Q: How does a small helical binder grip a surface that mixes exposed aromatic rings, aliphatic patches and charged side chains? It has to cover the greasy parts without stranding a charge away from water. The target is a universal stress protein from Desulfarculaceae, and the binder has 76 residues in three helices.

Target: MAQIKNILYPVDFTEHHAKVLPMVKEMVQKLGASLHTLHVVEDLGHYANFFVPHPSLDKMESDLKSGAQRKMEEFVAKHFADFPGVTAEVVNGDPASEVIKYAQEKNIDLIITATHGRKGLEHAIFGSVAENVVRNSPVPVLTINPYKLK

Starting binder: EPIMTEEKREKLIKRLLKNEEAHERFVYVYKQNKDLWKEGAEENGNEKEAEMLLEMMKDILEEVKKLKKELKKEEQ

Co-folded model of the target and the binder:
């Protein structure tokens, strides 16, 4: 039986994480696994062919990453004070591609992701990312709908 | 010196008009991350660059909104 040692939980800093995280933490603890959390900053890379190379684009991407790093620090302090072993990272890029890349590079055994980033939105952008991750992940993906939890 | 030529701006607007997923993604990048950009730019001393880029994105989104409204009128 393959052992689950490393679990990845990608985050987008919305409030739905408060509904999902108790379940994620319980699973991590029961499996004796290490928890990774990752935020992918969706920069202007999808639009690169519409820009001229320019120093302001590099500054914008750097500034966005700096802001997201501070937000991740706040997120960790708020939600993982009782879970000090969590690995938290911020990267720039395409959300689905970077989640998959992280899983390969960090030897993740299981990805846990929420299917909805907002209350009542069936076609939110994060839902599209989750679908891409499920289709292309090198490891099992557990999806949780935060608004259908009991 | 511009970061986006008028030709490329028009191509982006056309893409956002034709592809709803691309439009929603651009809105997401603008609206949900703009405070992250401003905070990072303030930390790094790049407030003017951040304001310029955010205003450009806002202008593109307003043009897309205007054009969608005009297309809807023509269909009716």
């Amino acid at each position: 039986m393959a052992q689950i040692k490393n679990i990845l939980y990608p985050v987008d800093f919305t409030e739905h994480h408060a509904k999902v995280l108790p379940m994620v933490k319980e699973m991590v603890q029961k499996l004796g696994a290490s928890l990774h959390t990752l935020h992918v900053v969706e920069d202007l890379g999808h639009y690169a062919n519409f820009f001229v190379p320019h120093p302001s684009l590099d500054k914008m991407e750097s500034d966005l990453k700096s802001g997201a790093q501070r937000k991740m620090e706040e997120f960790v302090a708020k939600h993982f004070a009782d879970f000090p072993g969590v690995t938290a990272e911020v990267v720039n890029g395409d959300p689905a591609s970077e989640v998959i890349k992280y899983a390969q590079e960090k030897n993740i055994d299981l990805i846990i992701t929420a299917t909805h980033g907002r209350k009542g939105l069936e076609h939110a952008i994060f839902g599209s990312v989750a679908e891409n991750v499920v289709r292309n992940s090198p490891v099992p993906v557990l999806t949780i709908n935060p608004y259908k939890l009991k | 010196e511009p970061i986006m030529t008028e030709e490329k701006r028009e191509k982006l607007i056309k893409r956002l008009l034709k592809n709803e997923e691309a439009h929603e993604r651009f809105v997401y990048v603008y609206k949900q991350n703009k405070d992250l950009w401003k905070e990072g730019a303030e930390e790094n001393g790049n407030e003017k660059e951040a304001e310029m880029l955010l205003e450009m994105m806002k202008d593109i989104l307003e043009e897309v909104k205007k054009l969608k409204k005009e297309l809807k009128k023509e269909e009716q």

A: Every structure and every change in binding described here comes from computation, not measurement.

Q: What happens with A41L and E43Q, both in the binder's second helix?

A: Computed binding goes down sharply, and the candidate has no reliable bound position. Originally A41 rests against target D63, while E43 grazes target S66. Leucine may be too bulky for the alanine's space, but the mutations cannot be judged separately.

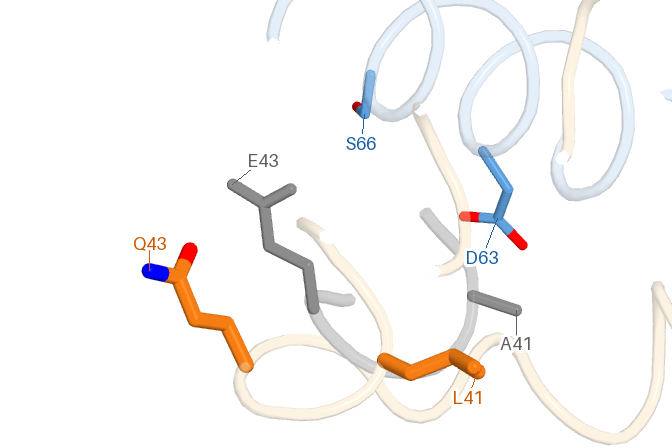
A41L and E43Q are overlaid on the earlier pose near target D63 and S66, with old side chains gray, new ones orange and target residues blue. The close-ups each come from a single predicted structure, whose polar contacts are dashed; the text counts only contacts that most of the models share.

Q: And P2D, A22N and F26L?

A: Predicted binding is greatly reduced, with no dependable complex to inspect. In the starting design, A22 and F26 make backbone hydrogen bonds to target Y47, and F26 also lies against it. Disturbing that arrangement is a plausible cause, though P2, near target V52, changes too.

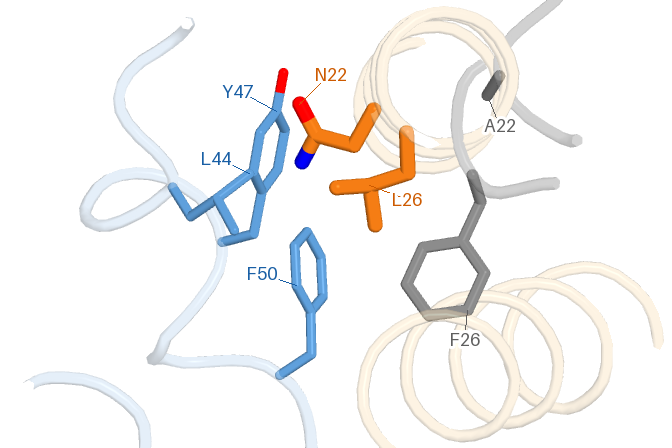
F26L and A22N appear with target L44, Y47 and F50.

Q: What about L12A with W37D?

A: This pair is predicted to destabilize the complex severely, leaving the binder's placement uncertain. L12 ordinarily covers target Y47 and F50, and W37 covers target M60 and L64. A methyl group and a short acid probably cannot replace so much hydrophobic surface.

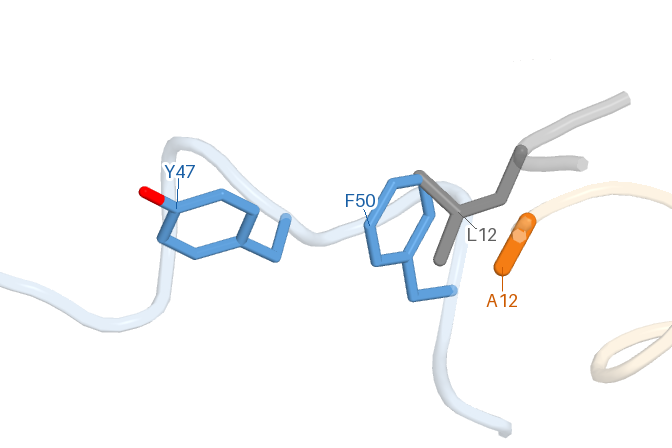
L12A is shown beside target Y47 and F50.

Q: How do A22E and K31E, in the second helix, fare?

A: Computed binding goes up, and this candidate becomes the current lead. E22 only brushes target H46 and Y47, where alanine makes a backbone hydrogen bond to that tyrosine. Position 31 has no lasting contact either way, so these contacts do not explain the gain.

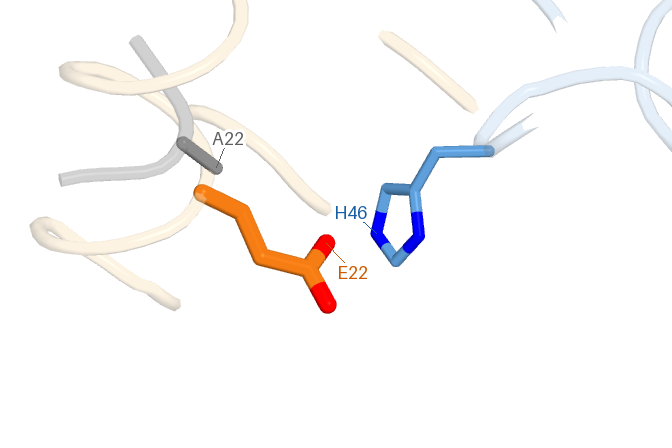
A22E is shown next to target H46.

Q: Building on that, what do F26Y and M57E do?

A: Predicted binding is essentially unchanged, so neither is kept. Y26 touches target L44 as well as Y47 but loses the backbone hydrogen bond. In the third helix, E57 meets target L44 as methionine does. Small gains and losses may cancel.

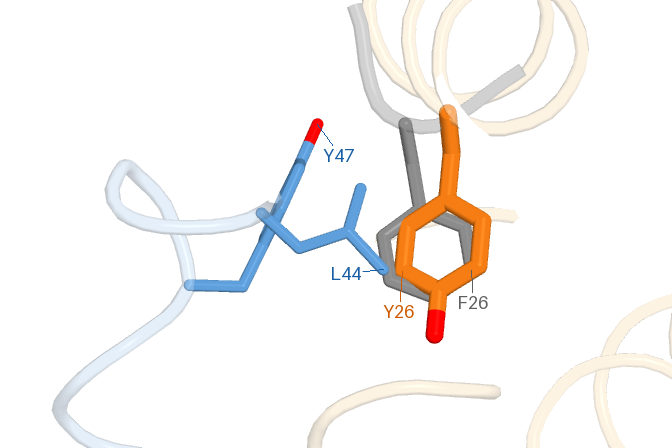
F26Y appears with target L44 and Y47.

Q: What follows from W37H and E49D?

A: Computed binding goes down steeply. W37 spans target L44, M60 and L64 and hydrogen bonds to that methionine's backbone, whereas histidine retains only the packing against it. New polar contacts, including a hydrogen bond from D49 to target S56, apparently cannot make up for the smaller ring.

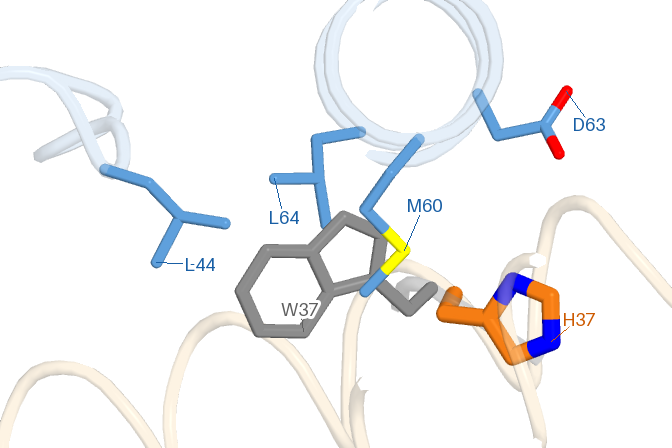
W37H is shown among target L44, M60, D63 and L64.

Q: And A41G with K68R?

A: Predicted binding stays about level, and the current lead stands. Glycine loosens the contact with target D63, but binder N44 now leans on that residue, perhaps compensating. Position 68, in the third helix, has no steady partner with either side chain.

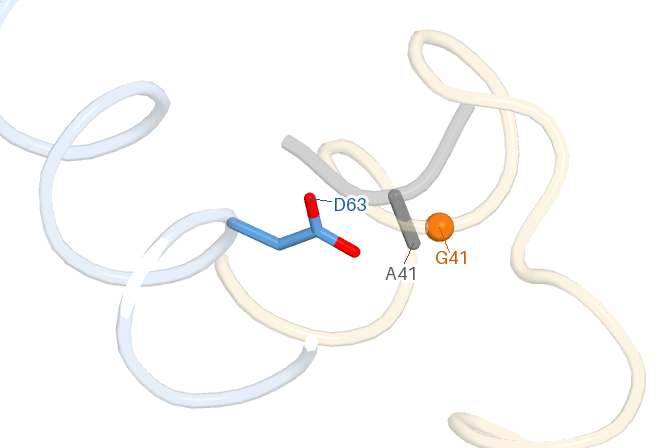
A41G is shown beside target D63.

Q: What about P2M in the opening loop and R15K in the first helix?

A: Computed binding hardly moves, and neither is adopted. M2 only skims target V52 and H54. K15 lies against target F50 as arginine does, so one long, positive side chain seems to serve like the other.

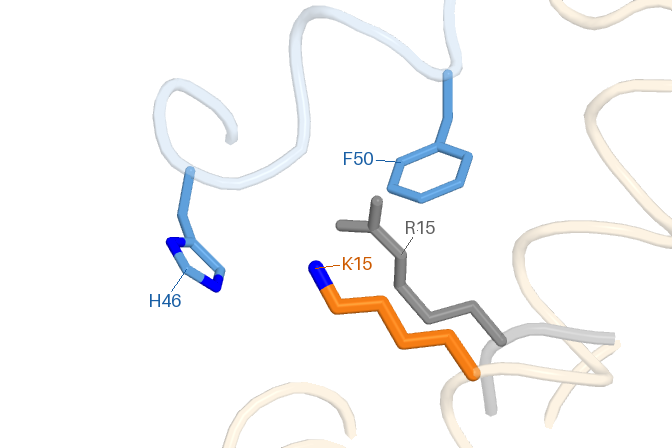
R15K appears with target H46 and F50.

Q: How does the candidate with K8Y and Y28F do?

A: Predicted binding is reduced. In the first helix, Y8 reaches target F51 in addition to F50, but F28 loses the tyrosine's faint contact with target E42, and binder W37 slips off target L44. Those losses may outweigh the extra aromatic contact.

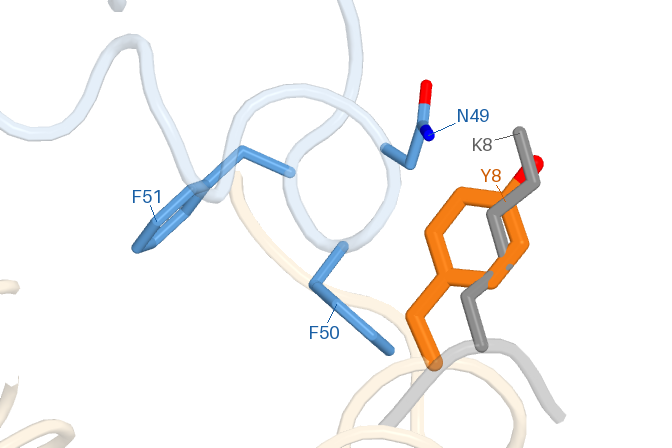
K8Y is shown with target N49, F50 and F51.

Q: What is the result of M4F and G40L?

A: They are predicted to destabilize the complex strongly. The flexible M4 touches target F50 and F51, while F4 reaches only the latter. L40 presses on target D63 and G67, which glycine merely approaches. Its bulk may wedge the helices apart, consistent with binder N33, N46 and M57 all losing contacts.

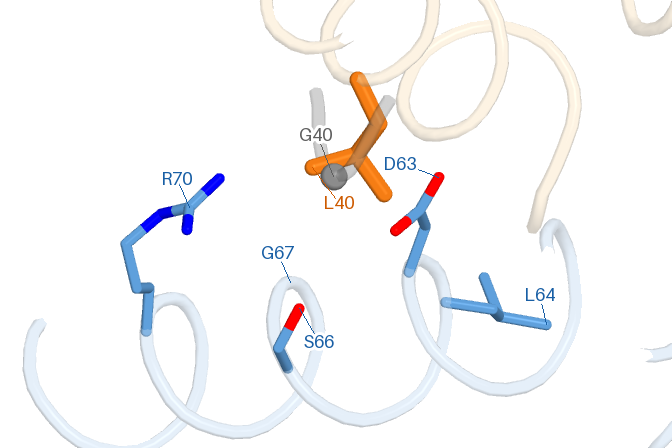
G40L appears with target D63, L64, S66, G67 and R70.

Q: And I3F with R15L?

A: Predicted binding is improved, and both join the current lead. In the opening loop, F3 preserves the backbone hydrogen bond with target V52 and the contacts with target F51 and H54, while extending to target L57 and M60. L15 offers target F50 an uncharged partner, and binder E22 gains a backbone hydrogen bond to target Y47. Better hydrophobic coverage is a likely reason, though neither mutation is isolated.

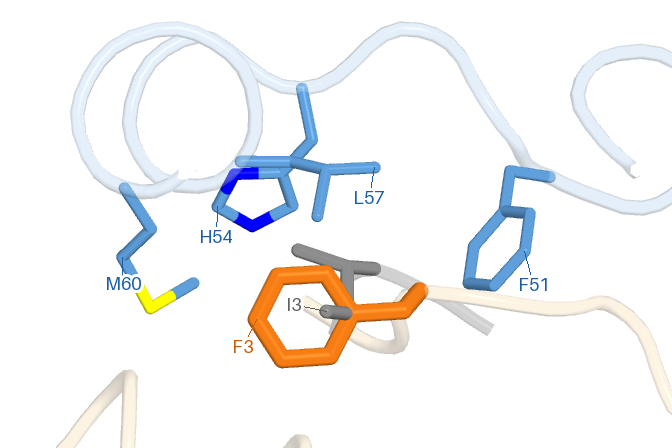
I3F is shown among target F51, H54, L57 and M60.

Q: What do E22Y and E24Q do from there?

A: Computed binding goes down drastically, and no trustworthy bound arrangement emerges. In the current lead, E22 hydrogen bonds to target H46 and Y47, while E24 scarcely reaches target I125. That makes the bulky ring at position 22 the likelier cause.

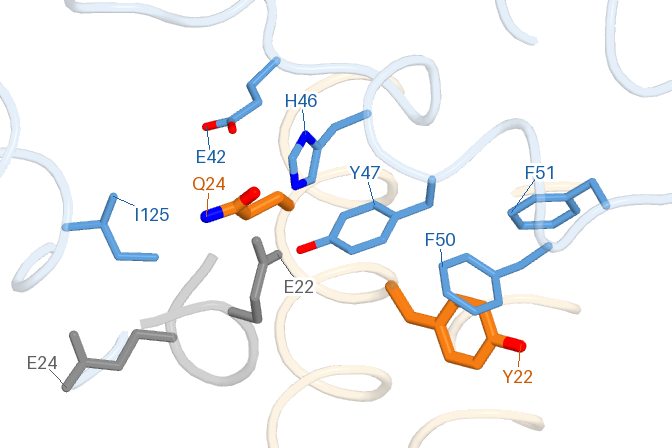
E22Y and E24Q are overlaid on the earlier pose with target E42, H46, Y47, F50, F51 and I125.

Q: How about V27T, Y28R and E39I, all along the second helix?

A: Together they are predicted to stabilize the complex, and all are carried forward. R28 turns the tyrosine's simple contact with target E42 into a salt bridge and still lies against target I125. I39 settles against target G67 and R70, where glutamate has no steady contact. T27 stays peripheral. Both charge pairing and added packing could contribute.

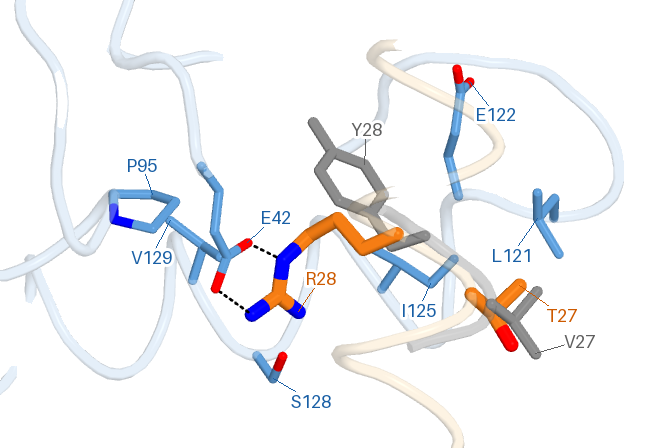
Y28R and V27T appear with target residues including E42, L121 and I125.

Q: What happens with L12Y, I39K and E43Q?

A: Predicted binding is much reduced. K39 gives up the isoleucine's packing, and Q43 loses the salt bridge to target R70. Adding a positive charge and removing a negative one probably suits that arginine poorly. Y12 still meets target Y47 and F50, but binder E22 loses its hydrogen bonds to target Y47.

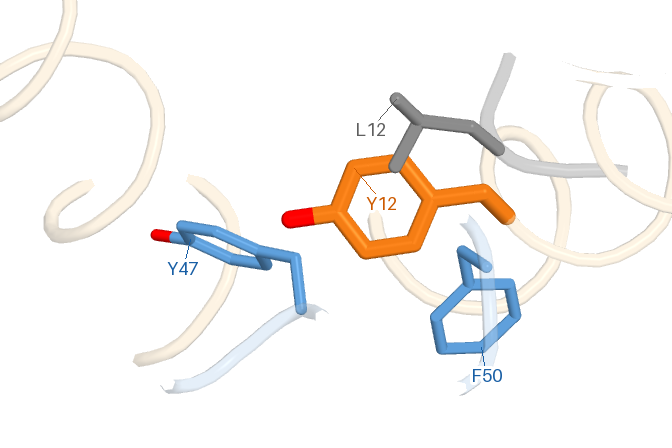
L12Y is shown beside target Y47 and F50.

Q: And L12E, E22D and R25G?

A: Computed binding goes down a long way. E12 keeps target F50 but loses target Y47, and the shorter D22 no longer hydrogen bonds to target H46 or Y47. G25 makes a backbone hydrogen bond to that tyrosine but forfeits the salt bridge with target E42. Several neighboring supports vanish together, so the cost may be shared.

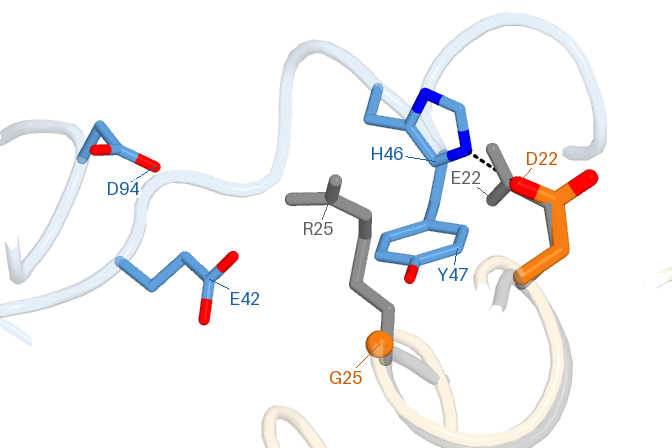
R25G and E22D appear with target E42, H46, Y47 and D94.

Q: What about F3N with N46E?

A: The pair is predicted to destabilize the complex. N3 keeps the backbone hydrogen bond with target V52 but none of the ring's packing. In the third helix, E46 gains a salt bridge with target K59, yet replaces a hydrogen bond to target D63 with a probably repulsive meeting of two acids.

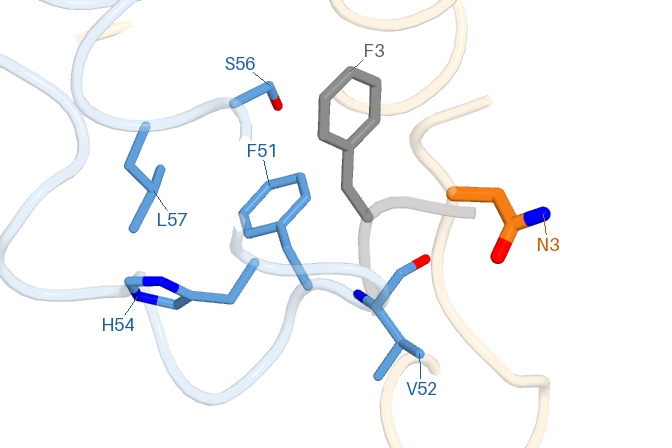
F3N is shown with target F51, V52, H54, S56 and L57.

Q: How do L12Y, L36R and E43L fare?

A: Predicted binding is heavily reduced. L36 nestles among target L64, G67, A68 and K71, whereas arginine keeps only the alanine and hydrogen bonds to target H39. L43 cannot form the salt bridge with target R70. Both candidates containing Y12 also lose that bridge, so the tyrosine's own effect remains unclear.

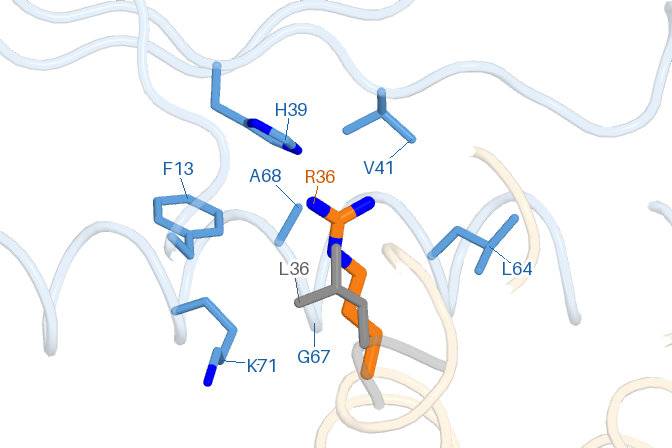
L36R appears with target residues including H39, L64, G67, A68 and K71.

Q: Which design comes out best overall?

A: The one carrying I3F, R15L, A22E, V27T, Y28R, K31E and E39I. Its predicted binding is greatly improved over the start, and its interface is modelled with confidence.

Final binder: EPFMTEEKREKLIKLLLKNEEEHERFTRVYEQNKDLWKIGAEENGNEKEAEMLLEMMKDILEEVKKLKKELKKEEQ

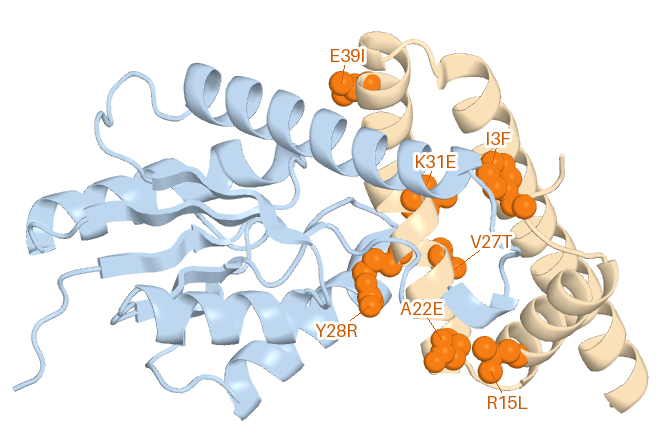
The whole complex shows the target in pale blue and the binder in pale orange, with mutated side chains as orange spheres.

Q: What does this target want from a binder?

A: The predictions favor broad hydrophobic coverage supported by matched polar contacts, although mutations made in groups leave each position's role an inference. Target Y47, F50 and F51 are best covered by nonpolar side chains such as binder F3, M4, L12, L15 and F26, with the backbone at position 3 bonded to target V52. Along the target helix from M60 to K71, the preference is for a large ring at binder position 37 and aliphatic residues at 36 and 39.

The favored polar partners are E22 for target H46 and Y47, R25 and R28 for target E42, E43 for target R70, and a neutral N46 for target D63. The predictions argue against bulk at binder positions 40 and 41, smaller or charged replacements at 3, 12, 36 and 37, and like charges beside target D63 or R70.